# Tuning a minibinder against a Domibacillus HPr protein

The target is an HPr family phosphocarrier protein from Domibacillus, and the binder is a helical miniprotein of 92 residues. All structures here are computed, and each change in binding is a prediction that no measurement has confirmed.

Target sequence: MTMLQKQIVVGLDPGLESRAASHFVQKASSFSSDILLIKNEKKVAAKSIMGIMASAIRQGDNVTLITNGQDEEKAIHVLGGILTSGFDK

Starting binder: SNEDVEILIMFIIDLAEQIKDIMGEDDDDGDMSKEELEAIKNLVKKNGGKMSLKDLIKIARKLYKKAKKEGVPDEYLKVFKKALKLMEKQAQ

Here is the predicted structure of the unmutated complex.
């Protein structure tokens, strides 16, 4: 019932570009939860490849990650970890 | 490469869904209906990896034209067009 949110300074180098964006979206799509990223008050669906690439999220950016659904806790941990530290953590 | 094709598949699926979301229930203009867009999305989800790059490009071009007509945001169209142009070069 209660959604989760987390404020993240993006550590992923250089950010969500091309291949990294593709992998992030694929991972986000594996969860049943609704997943939203907010950068500069602009909302982006984490499951949209065009949205993620257009958002131009880069290393050092401040984003809010929001997950809402049955697997929201696992989603916020996994996706938050990717944004903070990269894919191999 | 295989990963470039997979990314194009993701773009096609995402754009088909974006167009459907913008279209009203009575926005069948003859080129592409919501049912046709849903069928394209499902076909590419199930069979995209087995489809030729040239066939995927044909689908992507049709979706791009429809997306412009329906008013999909320019920031999305720019990203999609860049991906499409890269795939067109690889198909030559």
């Amino acid at each position: 019932m209660t959604m989760l949110q987390k404020q993240i300074v993006v550590g992923l180098d250089p950010g969500l570009e091309s291949r990294a964006a593709s992998h992030f979206v694929q991972k986000a799509s594996s969860f049943s939860s609704d997943i939203l990223l907010i950068k500069n008050e602009k909302k982006v669906a984490a499951k949209s490849i065009m949205g993620i690439m257009a958002s131009a999220i880069r290393q050092g950016d401040n984003v809010t990650l929001i997950t809402n659904g049955q697997d929201e806790e696992k989603a916020i941990h996994v996706l938050g970890g990717i944004l903070t530290s990269g894919f191999d953590k | 490469s295989n990963e470039d094709v997979e990314i194009l598949i993701m773009f096609i699926i995402d754009l088909a869904e974006q167009i459907k979301d913008i279209m009203g229930e009575d926005d069948d203009d003859g080129d592409m209906s919501k049912e046709e867009l849903e069928a394209i999305k499902n076909l590419v989800k199930k069979n995209g990896g087995k489809m030729s790059l040239k066939d995927l490009i044909k689908i992507a071009r049709k979706l791009y034209k429809k997306a412009k007509k329906e008013g999909v945001p320019d920031e999305y169209l720019k990203v999609f067009k860049k991906a499409l142009k890269l795939m067109e070069k690889q198909a030559q």

The binder rests on the target through helices 1 and 5. Along helix 1, E3 forms a salt bridge with target R19 and a hydrogen bond with H23, I7 touches target S22, and M10 lies against target S22, V25, Q26 and I49. Binder D14 hydrogen-bonds to target S48 and to the backbone of I49 and M50, where a target helix begins.

Binder F11 and L15, together with Y76, V79 and F80 from helix 5, cover a largely nonpolar patch made of target I49, M50, G51, M53 and A54. At its edge, binder E75 pairs with target K42.

Each step mutates the template, meaning the best binder so far, and is judged against it.

## Step 1: E3Q/D14S

Two acidic residues become neutral: E3, the partner of target R19, and D14, bonded to target S48 and the nearby backbone. The pair is predicted to impair binding severely, and the variant cannot be placed reliably. Serine may be too short to reproduce the aspartate's hydrogen bonds, though the lost salt bridge could also contribute.

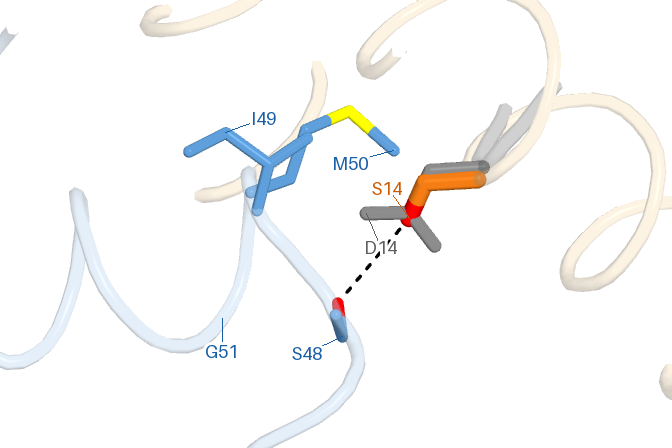
D14S beside target S48, I49, M50 and G51, with the old side chain gray, the new one orange and target residues blue. Here and below, any dashes link polar atoms that lie close in one sampled model; the text follows the consensus of the predictions, so the two can differ.

## Step 2: E3M/M10F/F11L/E75M

E3 and E75 make salt bridges, M10 contacts target S22, V25, Q26 and I49, and F11 covers target I49, M50 and M53. The variant underperforms in silico. Both salt bridges vanish, F10 keeps only target Q26 and I49, and L11 only I49. This thinner interface may explain the decline, but no single mutation can be blamed.

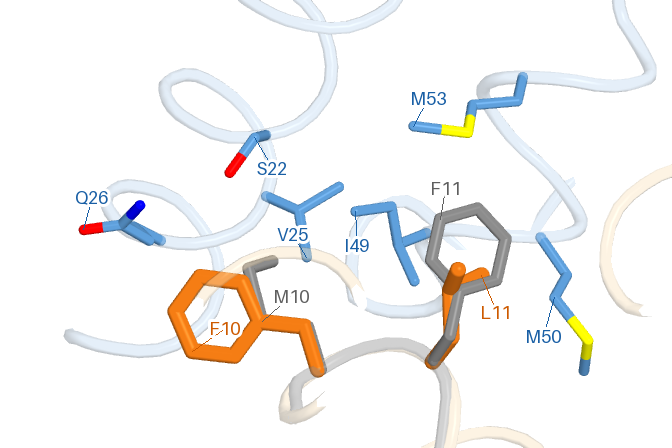
M10F and F11L with target S22, V25, Q26, I49, M50 and M53.

## Step 3: M10I/Q18H/V79I/F80M

Alongside M10, this step changes Q18, which grazes target S48 and M50, V79, on target M53 and A54, and F80, on target M50. It scores far below the template, with no dependable binding position. Isoleucine branches near the backbone and may lack methionine's reach, one of several possible causes.

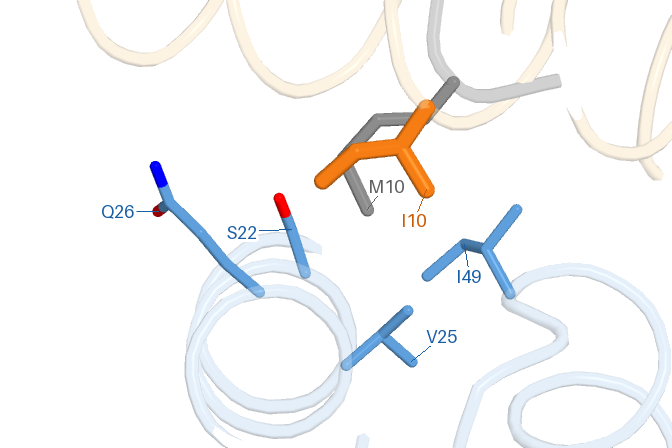
M10I with target S22, V25, Q26 and I49.

## Step 4: M10N/F11W/Q18I/V79L

M10 and F11 share target I49, V79 touches target M53 and A54, and Q18 is peripheral. Replacing them is predicted to be strongly deleterious, leaving the arrangement uncertain. Asparagine brings a short polar group to a partly nonpolar surface, and tryptophan may crowd its neighbors.

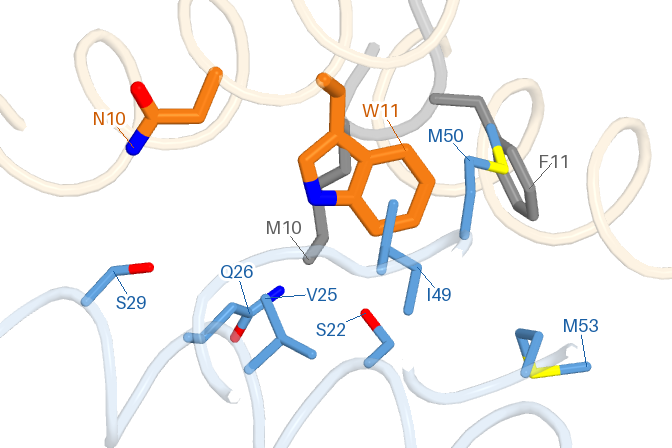
F11W and M10N near target S22, V25, Q26, I49, M50 and M53.

## Step 5: E6Q/M10Q/L15I/F80E

E6 only brushes target Q26, M10 reaches target V25 and I49, and L15 and F80 lean on target M50. The changes are predicted to diminish binding greatly, and no trustworthy complex emerges. Putting an amide and a charge into hydrophobic contacts probably costs favorable interactions with water and returns little.

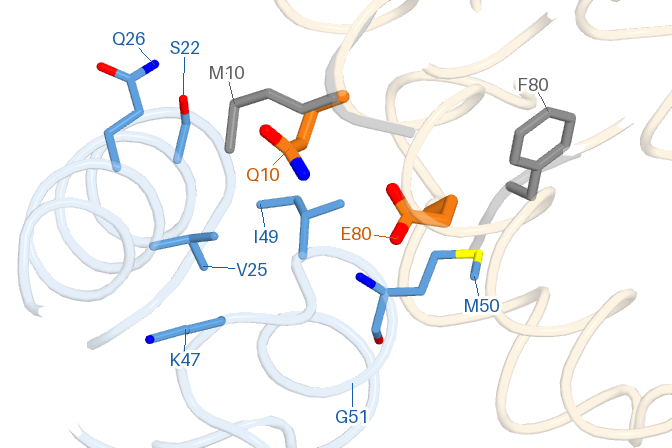
M10Q and F80E laid onto the template's pose, near target V25, Q26, I49 and M50.

## Step 6: L8F/A16V/A67G/Y76M

Y76 lies over target M50, G51 and A54, while L8, A16 and A67 have no lasting contact with the target. This variant outperforms the starting design in silico and becomes the template, carrying all four mutations forward.

M76 touches only target M50, and the other three still sit away from the interface, so the contacts do not explain the gain. Altered packing within the binder is one possibility. In this model, E75 no longer pairs with target K42, and Q18 rests against target M50.

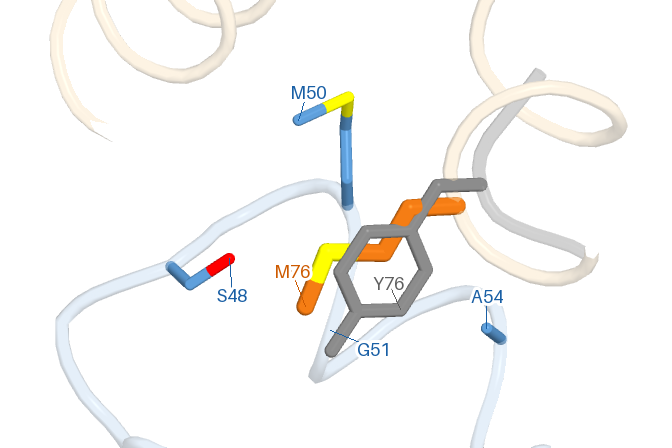
Y76M with target S48, M50, G51 and A54.

## Step 7: M10V/F11M/D14I/M76F

M10, F11 and D14 all meet target I49, and M76 meets target M50. The variant falls far below the new template in silico and has no well-defined placement. Isoleucine's side chain cannot accept D14's hydrogen bonds, so it may leave target backbone groups without a partner.

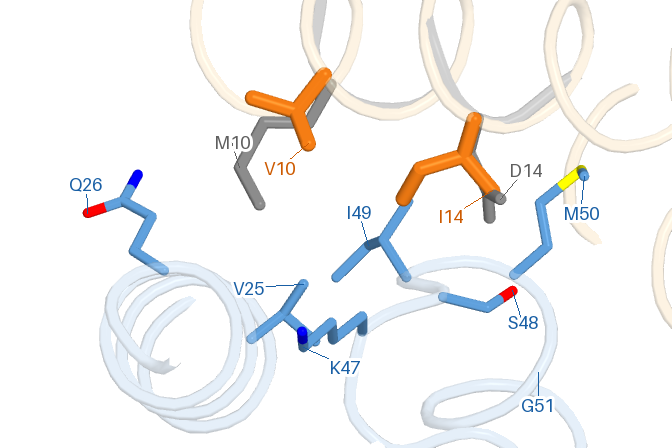
D14I and M10V laid onto the template's pose, near target V25, Q26, S48, I49 and M50.

## Step 8: E3V/D14V/E75R/F80W

The residues replaced are E3 at target R19, D14 at target S48 and the adjoining backbone, E75 at target A54, and F80 at target M50. A large loss of binding is predicted, with the docking unresolved. Valine cannot stand in for D14's carboxylate, and R75 might also be repelled by target K42.

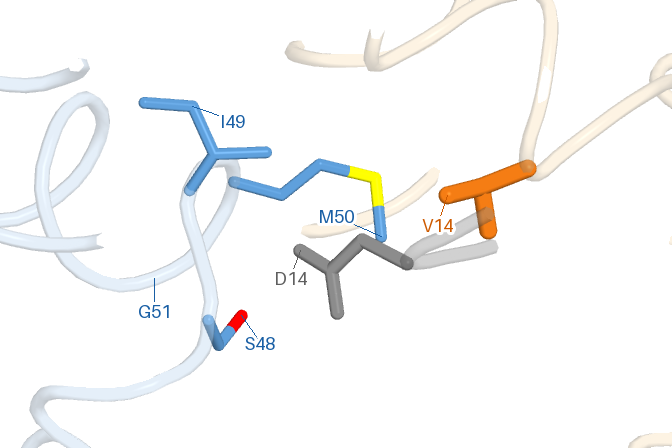
D14V laid onto the template's pose, beside target S48, I49, M50 and G51.

## Step 9: E3M/D14R/V79E/F80M

E3 and D14 supply polar bonds, while V79 and F80 cover target M53, A54 and M50. The set is predicted to be highly deleterious, and the model settles on no credible fit. The start of a helix exposes backbone NH groups that favor a negative charge, so arginine at 14 is probably a poor match.

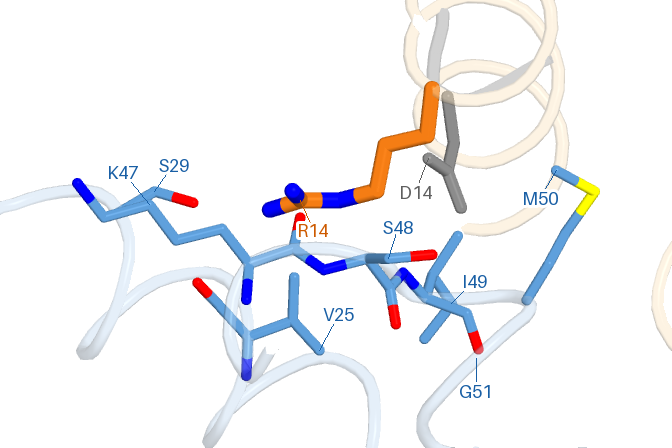
D14R laid onto the template's pose, near target K47, S48, I49 and M50.

## Step 10: M10V/F80I

M10 spans target S22, V25, Q26 and I49, and F80 contacts target M50. With both swapped for branched hydrophobic residues, the design underperforms badly in silico and its position becomes doubtful. Since D14 is intact and both replacements are nonpolar, length or shape seems to matter at one or both sites.

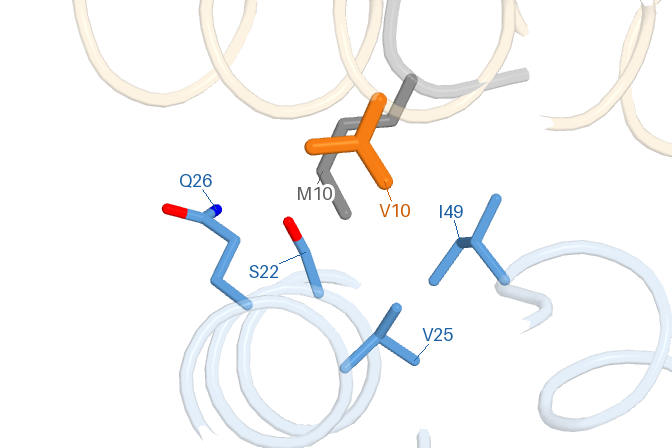
M10V with target S22, V25, Q26 and I49.

## Step 11: I7L/M10N/L15F/V79F

Besides M10, this step alters I7, now against target R19 and S22, L15, on target M50, and V79, on target M53 and A54. Predicted binding is sharply impaired, and no reliable complex forms. M10N recurs from step 4, but the two added rings could also obstruct the fit.

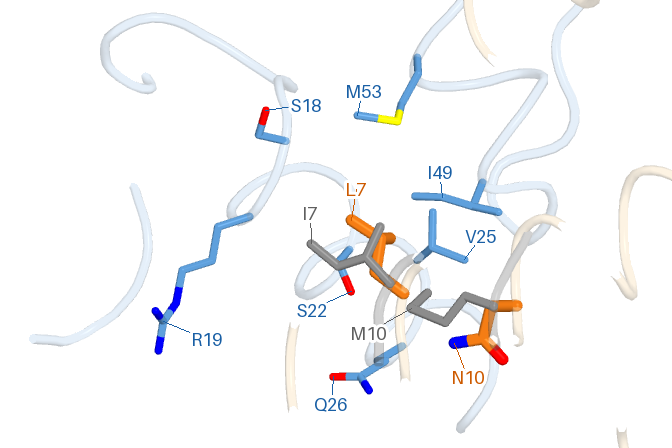
I7L and M10N near target S18, R19, S22, V25, Q26 and I49.

## Step 12: E75S/M76I

On helix 5, E75 touches target A54 and M76 touches target M50. The variant scores below the template. I76 keeps its contact, but S75 hardly reaches target A54. Binder V79 shifts from target M53 to M50, and binder Q18 loses M50, suggesting a small, unfavorable resettling of the interface.

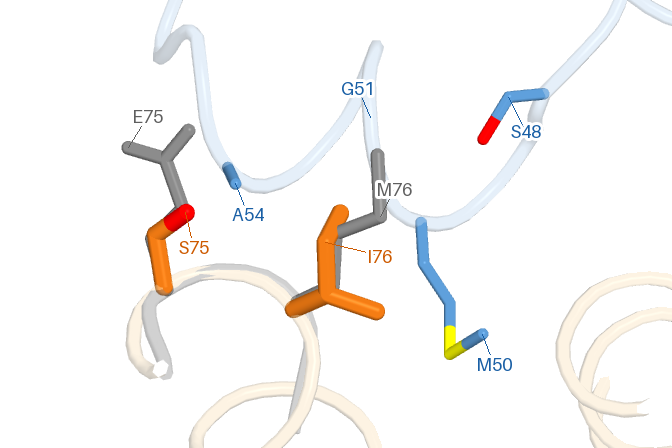
M76I and E75S with target S48, M50, G51 and A54.

## Step 13: E3Q/E75Q

E3 forms a salt bridge with target R19, and E75 sits against target A54. Converting both to amides is predicted to be neutral, so the template stays. Q3 hydrogen-bonds to target R19, and Q75 retains A54. The charge at 3 appears dispensable, which points to D14S as the likelier cause in step 1, although that template differed.

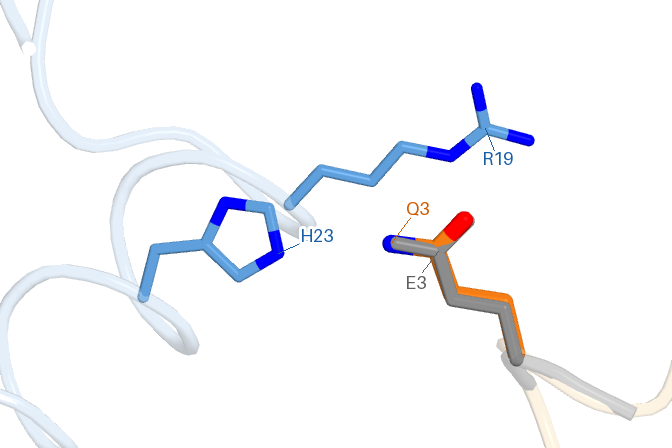
E3Q with target R19 and H23.

## Step 14: I7Y/D14I/Q18W/F80M

I7 contacts target R19 and S22, D14 bonds to target S48 and the following backbone, and Q18 and F80 flank target M50. The mutations are predicted to diminish binding heavily, leaving no convincing orientation. D14's hydrogen bonding is removed again, and bulky rings at 7 and 18 may add crowding.

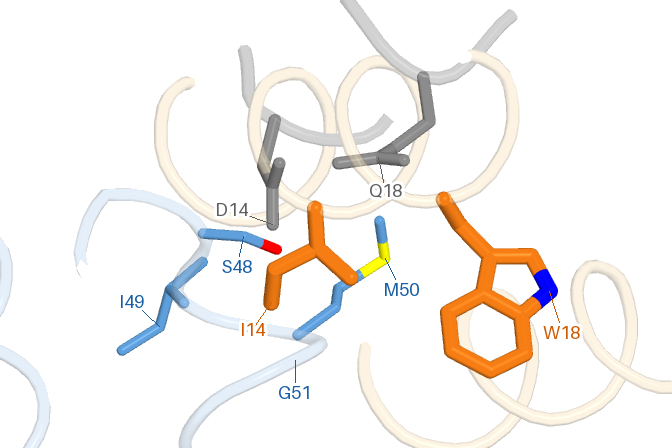
D14I and Q18W laid onto the template's pose, beside target S48, I49, M50 and G51.

## Step 15: E3K/M76F

E3 pairs with target R19, and M76 lies on target M50. The variant scores level with the template and is not adopted. K3 still touches target R19 despite their like charges. F76 reaches target M50 and G51, and binder V79 gains M50. Both positions seem tolerant, though a gain and a loss could be canceling.

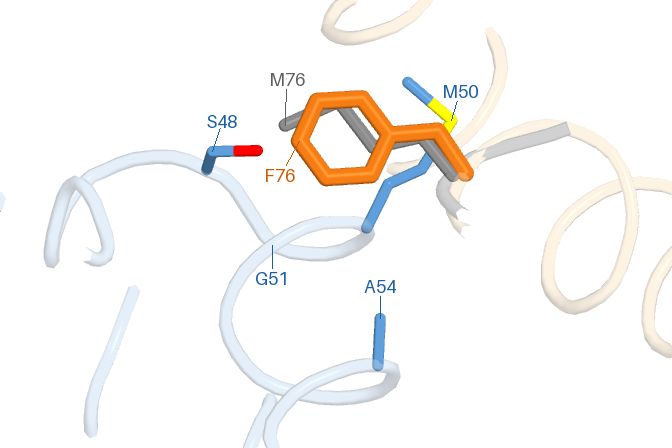
M76F with target S48, M50, G51 and A54.

## Step 16: M10L/F11G/D14Y/M76Y

M10, F11 and D14 surround target I49, while M76, on target M50, returns to tyrosine. The design scores far below the template and cannot be positioned with confidence. Glycine removes a hydrophobic contact and tends to weaken helices, and tyrosine is probably too large for D14's site.

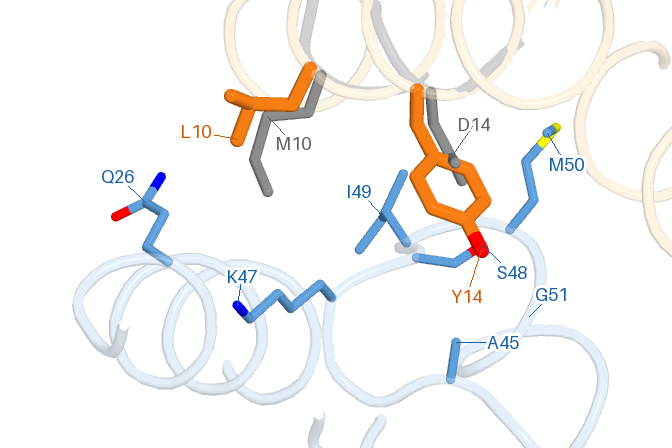
D14Y and M10L laid onto the template's pose, near target Q26, S48, I49 and M50.

## Step 17: E3R/D14S/E75M/V79I

E3 contacts target R19, D14 caps the target helix after S48, and E75 and V79 share target A54. The combination is predicted to impair binding greatly, and its binding mode is unclear. As positions 3 and 75 have tolerated other changes, D14S is the leading suspect, though V79I is not cleared.

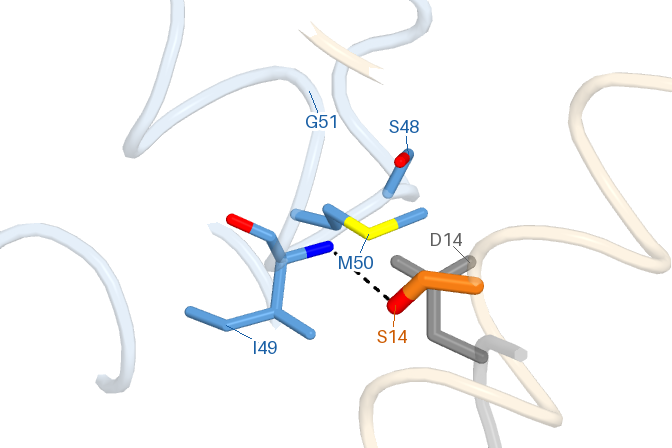
D14S with target S48, I49, M50 and G51.

## Step 18: F11L/E75D

F11 covers target I49, M50 and M53, and E75 touches target A54. The pair is predicted to improve binding, and both mutations are kept.

L11 holds target I49 and M50 but gives up M53. D75 keeps target A54 and restores the salt bridge with K42. The shorter acid may present its charge better, or leucine may fit more comfortably. F11L also appeared in the unfavorable step 2, among different companions, so its own contribution is unknown.

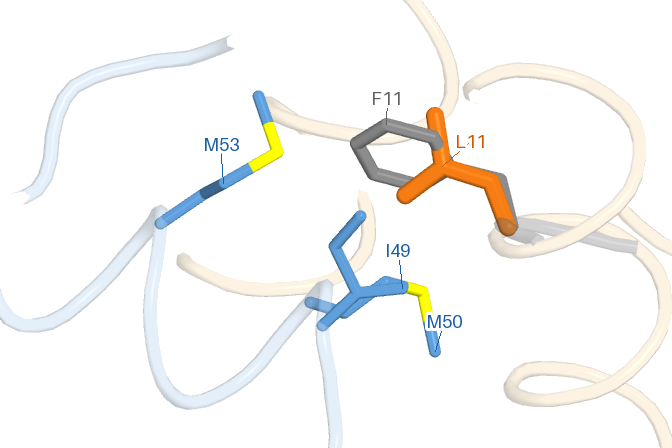
F11L with target I49, M50 and M53.

## The final design

The best design is that of step 18, carrying L8F/F11L/A16V/A67G/E75D/Y76M. It far outperforms the starting binder in silico, and its interface is modelled with confidence. Binder Q18 now hydrogen-bonds to target S48, and binder M76 touches target M50 and G51.

Final binder: SNEDVEIFIMLIIDLVEQIKDIMGEDDDDGDMSKEELEAIKNLVKKNGGKMSLKDLIKIARKLYKKGKKEGVPDDMLKVFKKALKLMEKQAQ

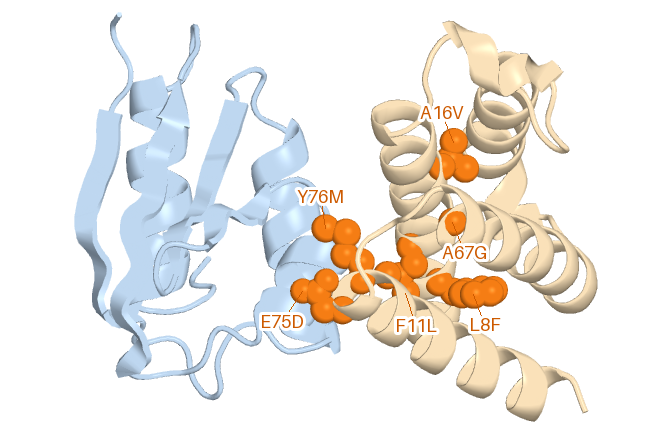
The final complex, with the target pale blue, the binder pale orange and side chains that differ from the start as orange spheres.

## What this target wants

The predictions favor aspartate at binder position 14, bonded to target S48 and the backbone of I49 and M50. They also favor a long, flexible methionine at 10, across target S22, V25, Q26 and I49. Every variant that changes either residue scores lower, and every large drop involves at least one, although neither is ever mutated alone.

Around target M50, M53 and A54, the favored surface is nonpolar: leucine or phenylalanine at 11, leucine at 15, methionine or phenylalanine at 76, valine at 79 and phenylalanine at 80. Evidence for 15, 79 and 80 is weaker, since they change only alongside 10 or 14.

The edges appear more forgiving. Position 3 accepts glutamate, glutamine or lysine near target R19, while the best design uses aspartate at 75 to pair with target K42. The predictions argue against removing the carboxylate at 14, placing short, branched or polar residues at 10, and introducing charges into the patch around target M50.